# Shaping a nanobody against a HEPN domain protein

The target is a SAV-6107-like HEPN domain-containing protein from Pseudonocardiaceae.

Target sequence: MTTTLDHRDHPQDPLSTVPEPALTLLSQAQRGLADAEVDRDAAQRFATSYLAALRAAAALLALRGRPHRANARPMSVWTLLASVAPEMREWAAFFASCSATRASVQAGITRAVTDRSADDLVRQAGQFVELVERAVHGSR

Starting nanobody, numbered sequentially along the chain: QLQLVESGGGLVQAGGSMRLSCAASGSVDIIADGWHRQAPGKQRELVAAIYYGVPAYDDSVKGRFTISRDNTKNTVYLQMNSLKVEDTAVYYCARYPSGSPGKAYWGQGTQVTVSS

Computed backbone of the complex, before any changes:
């Protein structure tokens, strides 16, 4: 089964310049990872871990602002992250590579996720959230 | 360390087909694979990916490109059909080993040129 790379990961772009606080997003990411570690459902562990990574990316975007845009087309969270945080570019590409699996889970197609693939994502998301936490706190 | 060898690029006319290969040396569990491309003056973009056997495609190539993996050769492929001039770019494979968080191993890049 083939699926489209997930374009729904666009960050909020309100008319206002007041994004959600980065610390709140990181706290939500940490709680999601803790919940995933005890959840026996592989698809739920995957979805919760992916959401945690999205929240961490959004936190960093909120801190650093939107990138320069040559045109006004929508971009995924991962594309935006790579622009504002080049040091996270390989992380952005990794999570983008998981987008089809996440889309399948959201559509109720859970066969795409195994315990192994979910546990790998929990581990990757945890390390990413930790890196973002250091980047956010080092700025404050 | 993982070493990657990309092959298969070159010049092709619009409407044609081409297959890219990315062979990895070494005994490392790979959890995700990707093909990226960078056209002149543009940012590198993910074109196709596999995570634990589940493929995904950018909308611009869906239905025309197919990513696949041969575990016995530790090789990932990109089959590109119905090529368009807009597909002209340098194509890079990325391989993500287990246990190396966020660190991709990148191929050297392979030029694909589609002429009208």
């Amino acid at each position: 089964m083939t699926t489209t790379l997930d374009h729904r990961d666009h960050p909020q772009d309100p008319l206002s310049t007041v994004p959600e606080p980065a610390l709140t997003l990181l706290s939500q990411a940490q709680r999601g990872l803790a919940d995933a570690e005890v959840d026996r459902d592989a698809a739920q562990r995957f979805a919760t871990s992916y959401l945690a990574a999205l929240r961490a990316a959004a936190a960093l975007l909120a801190l650093r602002g939107r990138p320069h845009r040559a045109n006004a087309r929508p971009m995924s969270v991962w594309t935006l992250l790579a622009s504002v945080a080049p040091e996270m570019r390989e992380w952005a590409a990794f999570f983008a590579s998981c987008s089809a699996t996440r889309a399948s889970v959201q559509a109720g197609i859970t066969r795409a996720v195994t315990d192994r693939s979910a546990d790998d994502l929990v581990r990757q998301a945890g390390q990413f959230v930790e890196l973002v936490e250091r980047a956010v706190h080092g700025s404050r | 360390q993982l070493q990657l060898v990309e092959s298969g690029g070159g010049l092709v006319q619009a409407g044609g087909s081409m297959r890219l290969s990315c062979a990895a040396s070494g005994s490392v569990d790979i959890i995700a694979d990707g093909w990226h491309r960078q056209a002149p003056g543009k940012q590198r973009e993910l074109v196709a990916a596999i995570y634990y056997g589940v493929p995904a495609y950018d909308d611009s190539v869906k239905g025309r490109f197919t990513i696949s993996r041969d575990n016995t050769k530790n090789t990932v492929y990109l089959q590109m059909n119905s090529l368009k001039v807009e597909d002209t770019a340098v194509y890079y494979c990325a391989r993500y080993p287990s246990g190396s968080p966020g660190k991709a191993y990148w191929g050297q890049g392979t030029q694909v040129t589609v002429s009208s």

Every structure and binding effect here is computed, not measured.

## CDR2 and CDR3 along the target's helices

Q: Binder Tyr51 rests against target Phe46, Phe94, Cys98 and Ser117, hydrogen-bonding to that serine's backbone, while binder Ser100 has no lasting partner. What does Tyr51→Phe/Ser100→Tyr do?

A: The variant ranks better and becomes the incumbent, the design that later steps build on. Phe51 keeps those neighbours without the hydrogen bond, and Tyr100 grazes target Gln124. Binder Tyr96 gains a bond to target Glu90's backbone. The largely nonpolar pocket seems not to need a hydroxyl, though neither mutation can be credited alone.

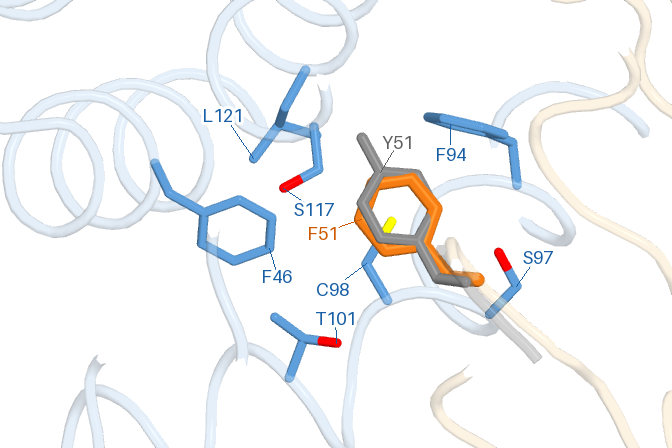
Tyr51→Phe, with the old side chain gray, the new one orange, and target residues including Phe46, Phe94, Cys98 and Ser117 blue. In every panel, a dashed line is a polar contact in that particular model; a bond that most other predictions lack is treated as absent in the text.

Q: Binder Pro55 in CDR2 brushes target Ala100, and binder Pro101 in CDR3 lies against target Trp91, Gln124 and Gln127. How does Pro55→Tyr/Pro101→Tyr fare?

A: Predicted binding is much weaker, so the incumbent stays. The variant cannot be placed reliably; perhaps one or both prolines hold a necessary loop shape.

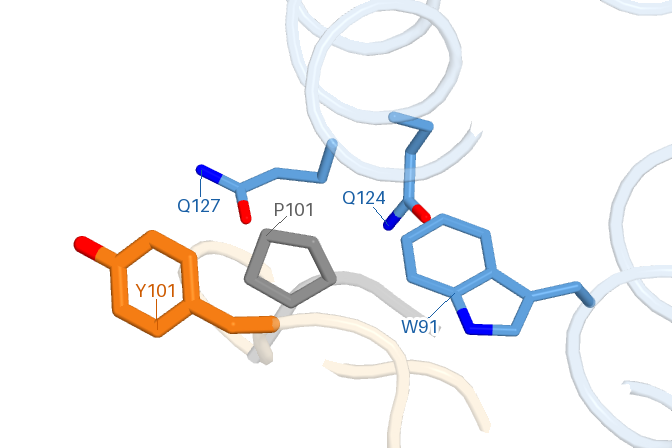
Pro101→Tyr, overlaid on the incumbent's pose beside target Trp91, Gln124 and Gln127.

Q: Binder Gly102 hydrogen-bonds through its backbone to target Gln124. What if it changes along with the proline near target Ala100, in Pro55→Trp/Gly102→Ser?

A: The pair is predicted to be very harmful and is dropped. With no dependable pose, contacts cannot explain why, although replacing proline or glycine alters a backbone's preferred shapes.

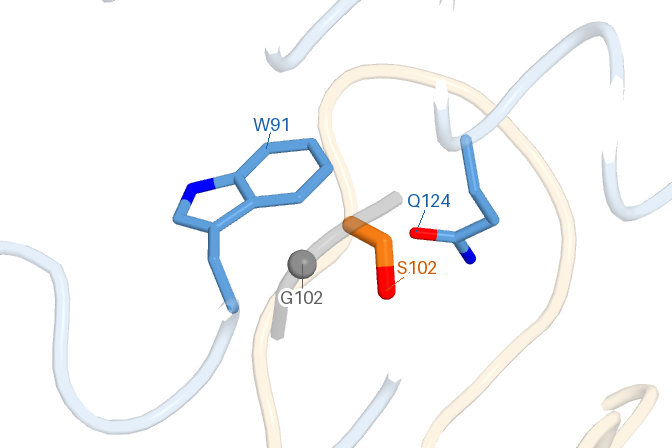
Gly102→Ser, superimposed on the incumbent's pose near target Trp91 and Gln124.

Q: Binder Asp58 skims target Arg73, while binder Ala104 contacts target Glu90 and bonds to it through the backbone. What comes of Asp58→Gln/Ala104→Thr?

A: It ranks far worse and is set aside. Its placement is uncertain, so lost charge attraction and crowding by the branched threonine are only guesses.

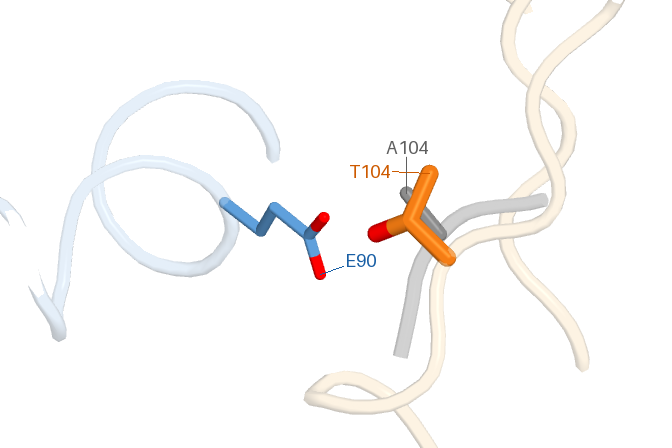
Ala104→Thr beside target Glu90.

Q: In CDR2, Val54 leans on target Ala100. What does one extra carbon do in Val54→Leu?

A: The modelled interface deteriorates sharply, and valine stays. Leucine reaches target Ala100 and Thr101, but binder Pro101 loses target Trp91. The longer side chain may shift the whole nanobody at CDR3's expense.

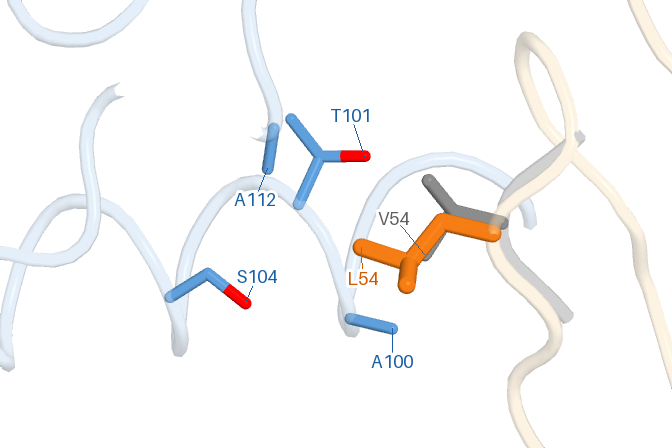
Val54→Leu among target Ala100, Thr101, Ser104 and Ala112.

## The CDR3 loop

Q: Binder Tyr96 covers target Ala93 and Phe94 and bonds to the backbones of Glu90 and Phe94; binder Gly102 bonds to target Gln124. What follows from Tyr96→Leu/Gly102→Tyr?

A: The variant ranks far below the incumbent, which stands. No trustworthy pose emerges. Losing a flat ring, enlarging the glycine, or both could be responsible.

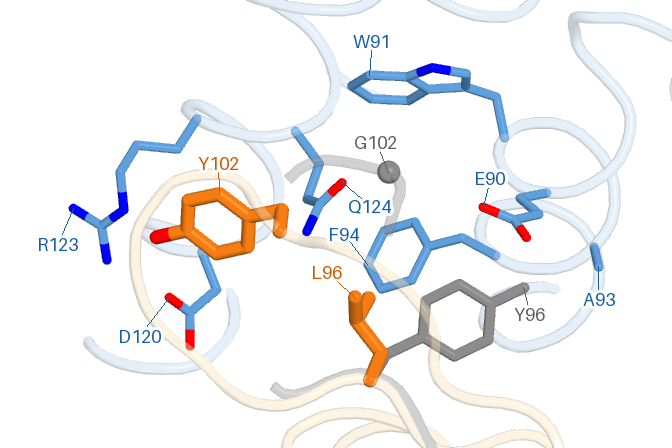
Tyr96→Leu/Gly102→Tyr, overlaid on the incumbent's pose near target Glu90, Trp91, Ala93, Phe94 and Gln124.

Q: Binder Gly99 makes no persistent contact with the target. Does Gly99→Ser matter?

A: It is predicted to be helpful and is carried forward. The serine only brushes target Arg123, and binder Tyr96 loses its bond to target Phe94's backbone. These contacts explain little; serine may steady the loop.

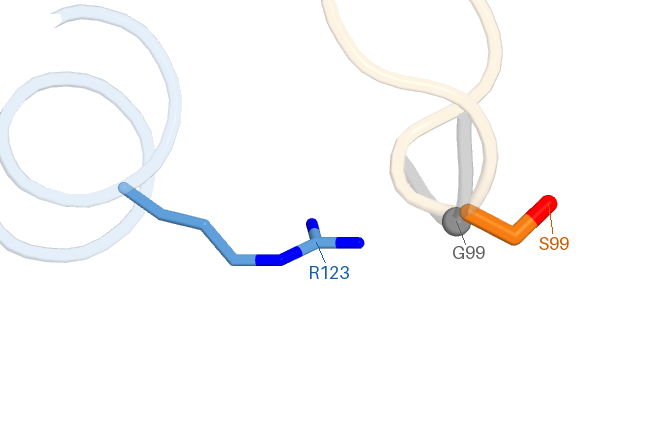
Gly99→Ser near target Arg123.

Q: Binder Pro101 now sits against target Trp91 and Gln124. How does Pro101→Phe compare?

A: Predicted binding is far weaker, so proline remains. Phenylalanine loses both partners and merely grazes target Gln127. Proline's compact, rigid ring probably fits where a large aromatic cannot.

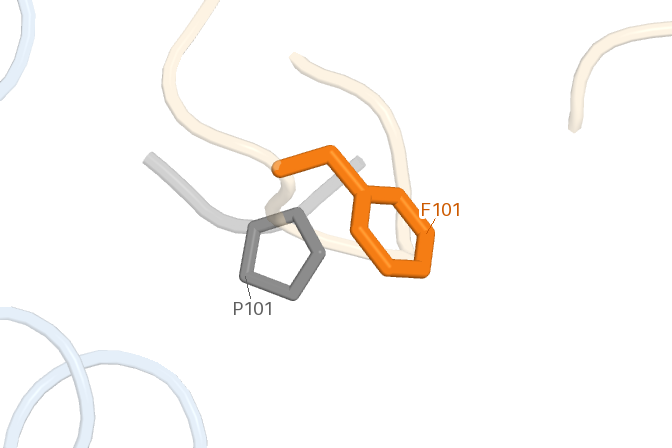
Pro101→Phe, with the old binder laid onto the new pose and no target residue close enough to draw.

## Around target Phe94 and Glu90

Q: Binder Ala49, in CDR2, meets target Ser97. What happens with Ala49→Phe?

A: This step ranks far worse and is discarded. The complex cannot be modelled with confidence, plausibly because a ring will not fit where a methyl group meets the helix.

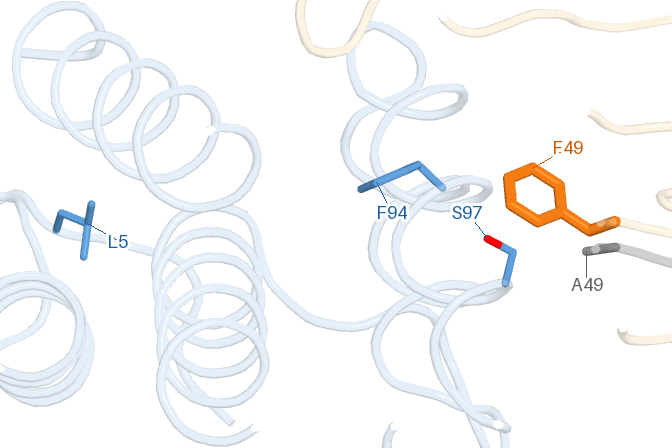
Ala49→Phe with target Leu5, Phe94 and Ser97.

Q: In CDR1, Ile31 touches target Phe94. What is the effect of Ile31→Arg?

A: It is predicted to be very harmful, and isoleucine stays. Yet arginine retains target Phe94, forms a salt bridge with Asp120 and hydrogen-bonds to Gln124. These attractive contacts do not explain the result.

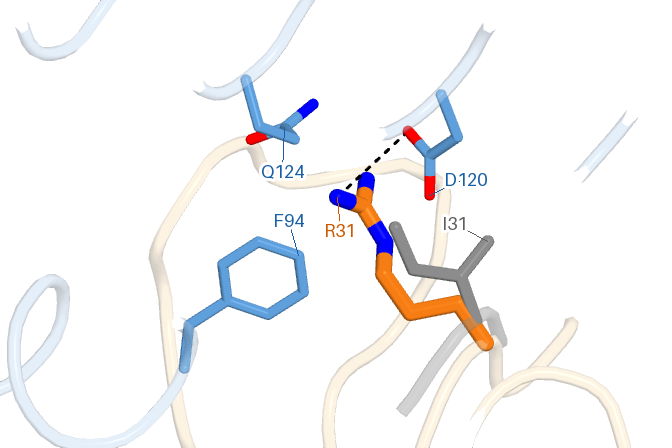
Ile31→Arg with target Phe94, Asp120 and Gln124.

Q: Binder Ser99 and Ala104 lightly touch target Arg123 and Glu90, respectively. Where does Ser99→Arg/Ala104→Ser land?

A: It ranks far worse, leaving the incumbent in place. The pose is unreliable. Repulsion from target Arg123 is conceivable, as is a poor fit for a hydroxyl at binder position 104.

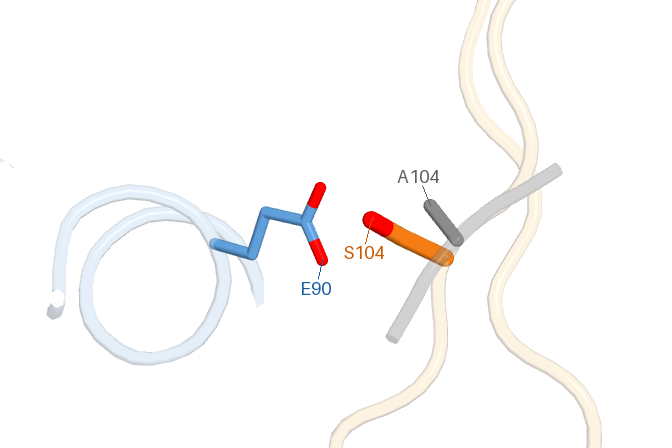
Ala104→Ser next to target Glu90.

Q: Binder Tyr96 now rests on target Phe94. What does removing its hydroxyl, Tyr96→Phe, do?

A: The modelled interface improves, giving a new incumbent. Phe96 covers target Ala93 as well as Phe94, and the binder's framework His36 also reaches Ala93. A plain aromatic ring probably suits this nonpolar patch better.

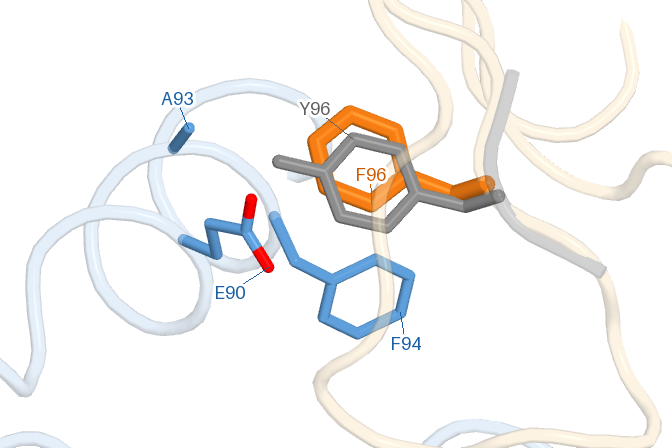
Tyr96→Phe against target Glu90, Ala93 and Phe94.

## Between target Trp91 and the Asp120 helix

Q: Binder Gly102 still bonds to target Gln124, and binder Lys103 skims target Glu90. What about Gly102→Tyr/Lys103→Asn?

A: Predicted binding is weaker, and neither mutation is kept. Tyr102 reaches target Trp91 but loses the backbone bond, while Asn103 stays marginal. Among other shifts, binder Pro101 leaves target Gln127 and binder Ala104 loosens from target Glu90, suggesting a costly loop rearrangement.

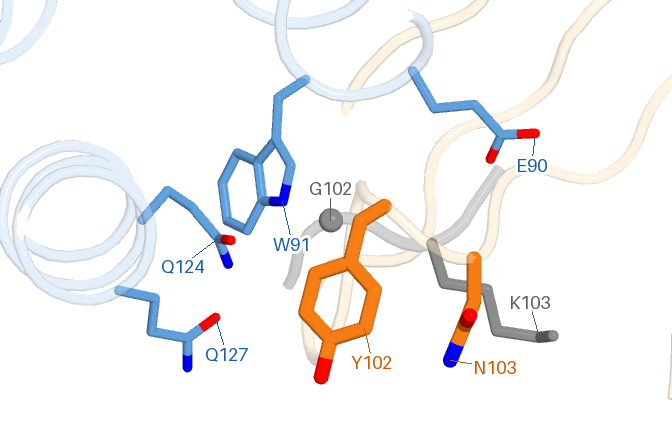
Gly102→Tyr/Lys103→Asn with target Glu90, Trp91, Gln124 and Gln127.

Q: Binder Ile31 contacts target Phe94 and Asp120, and binder Ser98 bonds through its backbone to target Arg123. How does Ile31→His/Ser98→Arg fare?

A: Predicted binding is stronger, and both mutations join the incumbent. His31 only grazes target Arg116. Arg98 forms a salt bridge with target Asp120 and backbone bonds with Arg123 and Gln124, despite the nearby positive charges of Arg116 and Arg123. Binder Ser99 and Tyr100 engage target Gln127, and Tyr100 also meets target Trp91, while CDR2 gives up some contact with target Arg116 and Ser117. The bridge may anchor CDR3, but neither mutation is tested alone.

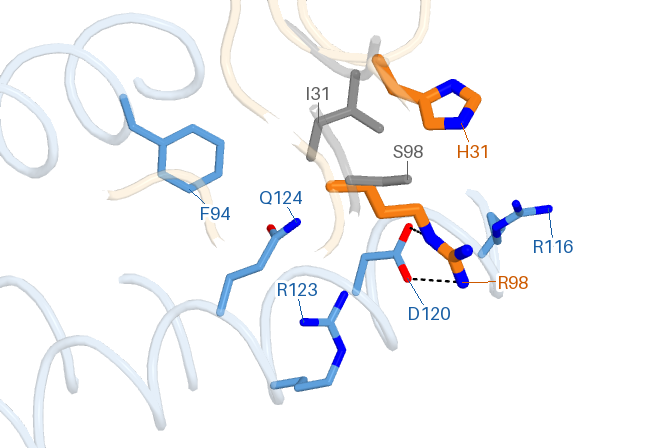
Ile31→His/Ser98→Arg with target Phe94, Arg116, Asp120, Arg123 and Gln124.

Q: Binder Gly102 now just brushes target Glu90 and Trp91. What does Gly102→Pro bring?

A: The modelled interface deteriorates, so glycine stays. Proline contacts target Trp91, Phe94 and Gln124, and binder His31 gains partners. However, binder Ala32 loses target Phe94, and binder Arg98 loses its bond to target Gln124. Every variant replacing this glycine ranks worse, suggesting that the loop needs its smallness or flexibility.

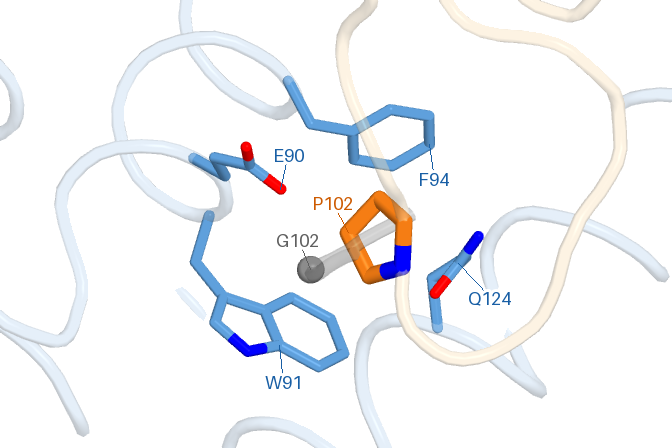
Gly102→Pro among target Glu90, Trp91, Phe94 and Gln124.

Q: Binder Phe96 lies over target Ala93 and Phe94, while binder Arg98 pairs with target Asp120. What results from Phe96→Leu/Arg98→Leu?

A: The step is predicted to be very harmful, and the incumbent holds. No reliable pose is available, but leucine supplies neither an aromatic face nor a charge, and either loss could matter.

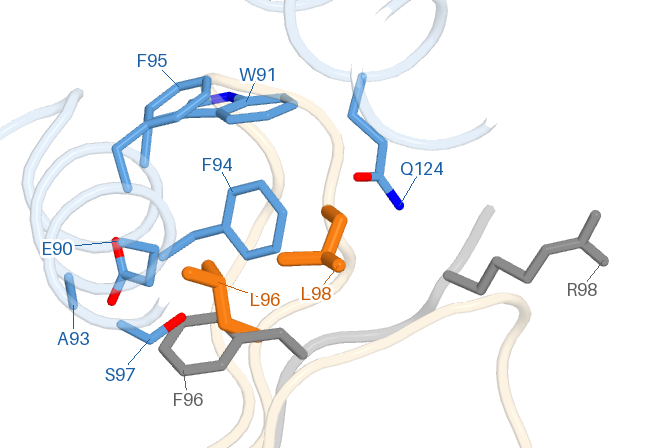
Phe96→Leu/Arg98→Leu, overlaid on the incumbent's pose near target Trp91, Ala93, Phe94 and Gln124.

## The whole interface

The best design carries Ile31→His/Tyr51→Phe/Tyr96→Phe/Ser98→Arg/Gly99→Ser/Ser100→Tyr. It ranks far better than the start, and its interface is confidently predicted.

Final sequence: QLQLVESGGGLVQAGGSMRLSCAASGSVDIHADGWHRQAPGKQRELVAAIFYGVPAYDDSVKGRFTISRDNTKNTVYLQMNSLKVEDTAVYYCARFPRSYPGKAYWGQGTQVTVSS

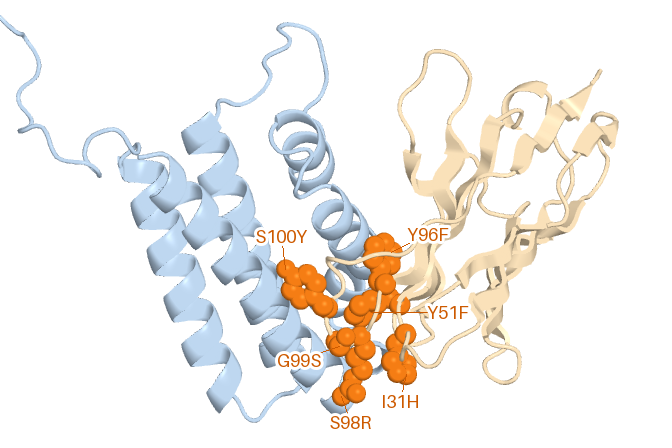
The final complex, with the target pale blue, the binder pale orange and side chains that differ from the start as orange spheres.

The predictions favor phenylalanines at binder positions 51 and 96, covering the nonpolar surface around target Phe94. Polar partners border that core: binder Asp29 meets target Arg116, binder Tyr52 and Arg98 meet target Asp120, and binder Trp106 meets target Glu90. In CDR3, the favored arrangement has Ser99 bonding through its backbone, Tyr100 and a compact Pro101 against target Trp91, and glycine at 102.

They disfavor bulkier replacements for binder Ala49, Val54 and Pro101, and arginine at 31. Leucine at 96 and changes to Pro55 or Ala104 also look risky, though that evidence comes only from paired mutations. In these models, a new contact is no guarantee of a better design, especially when it displaces existing ones.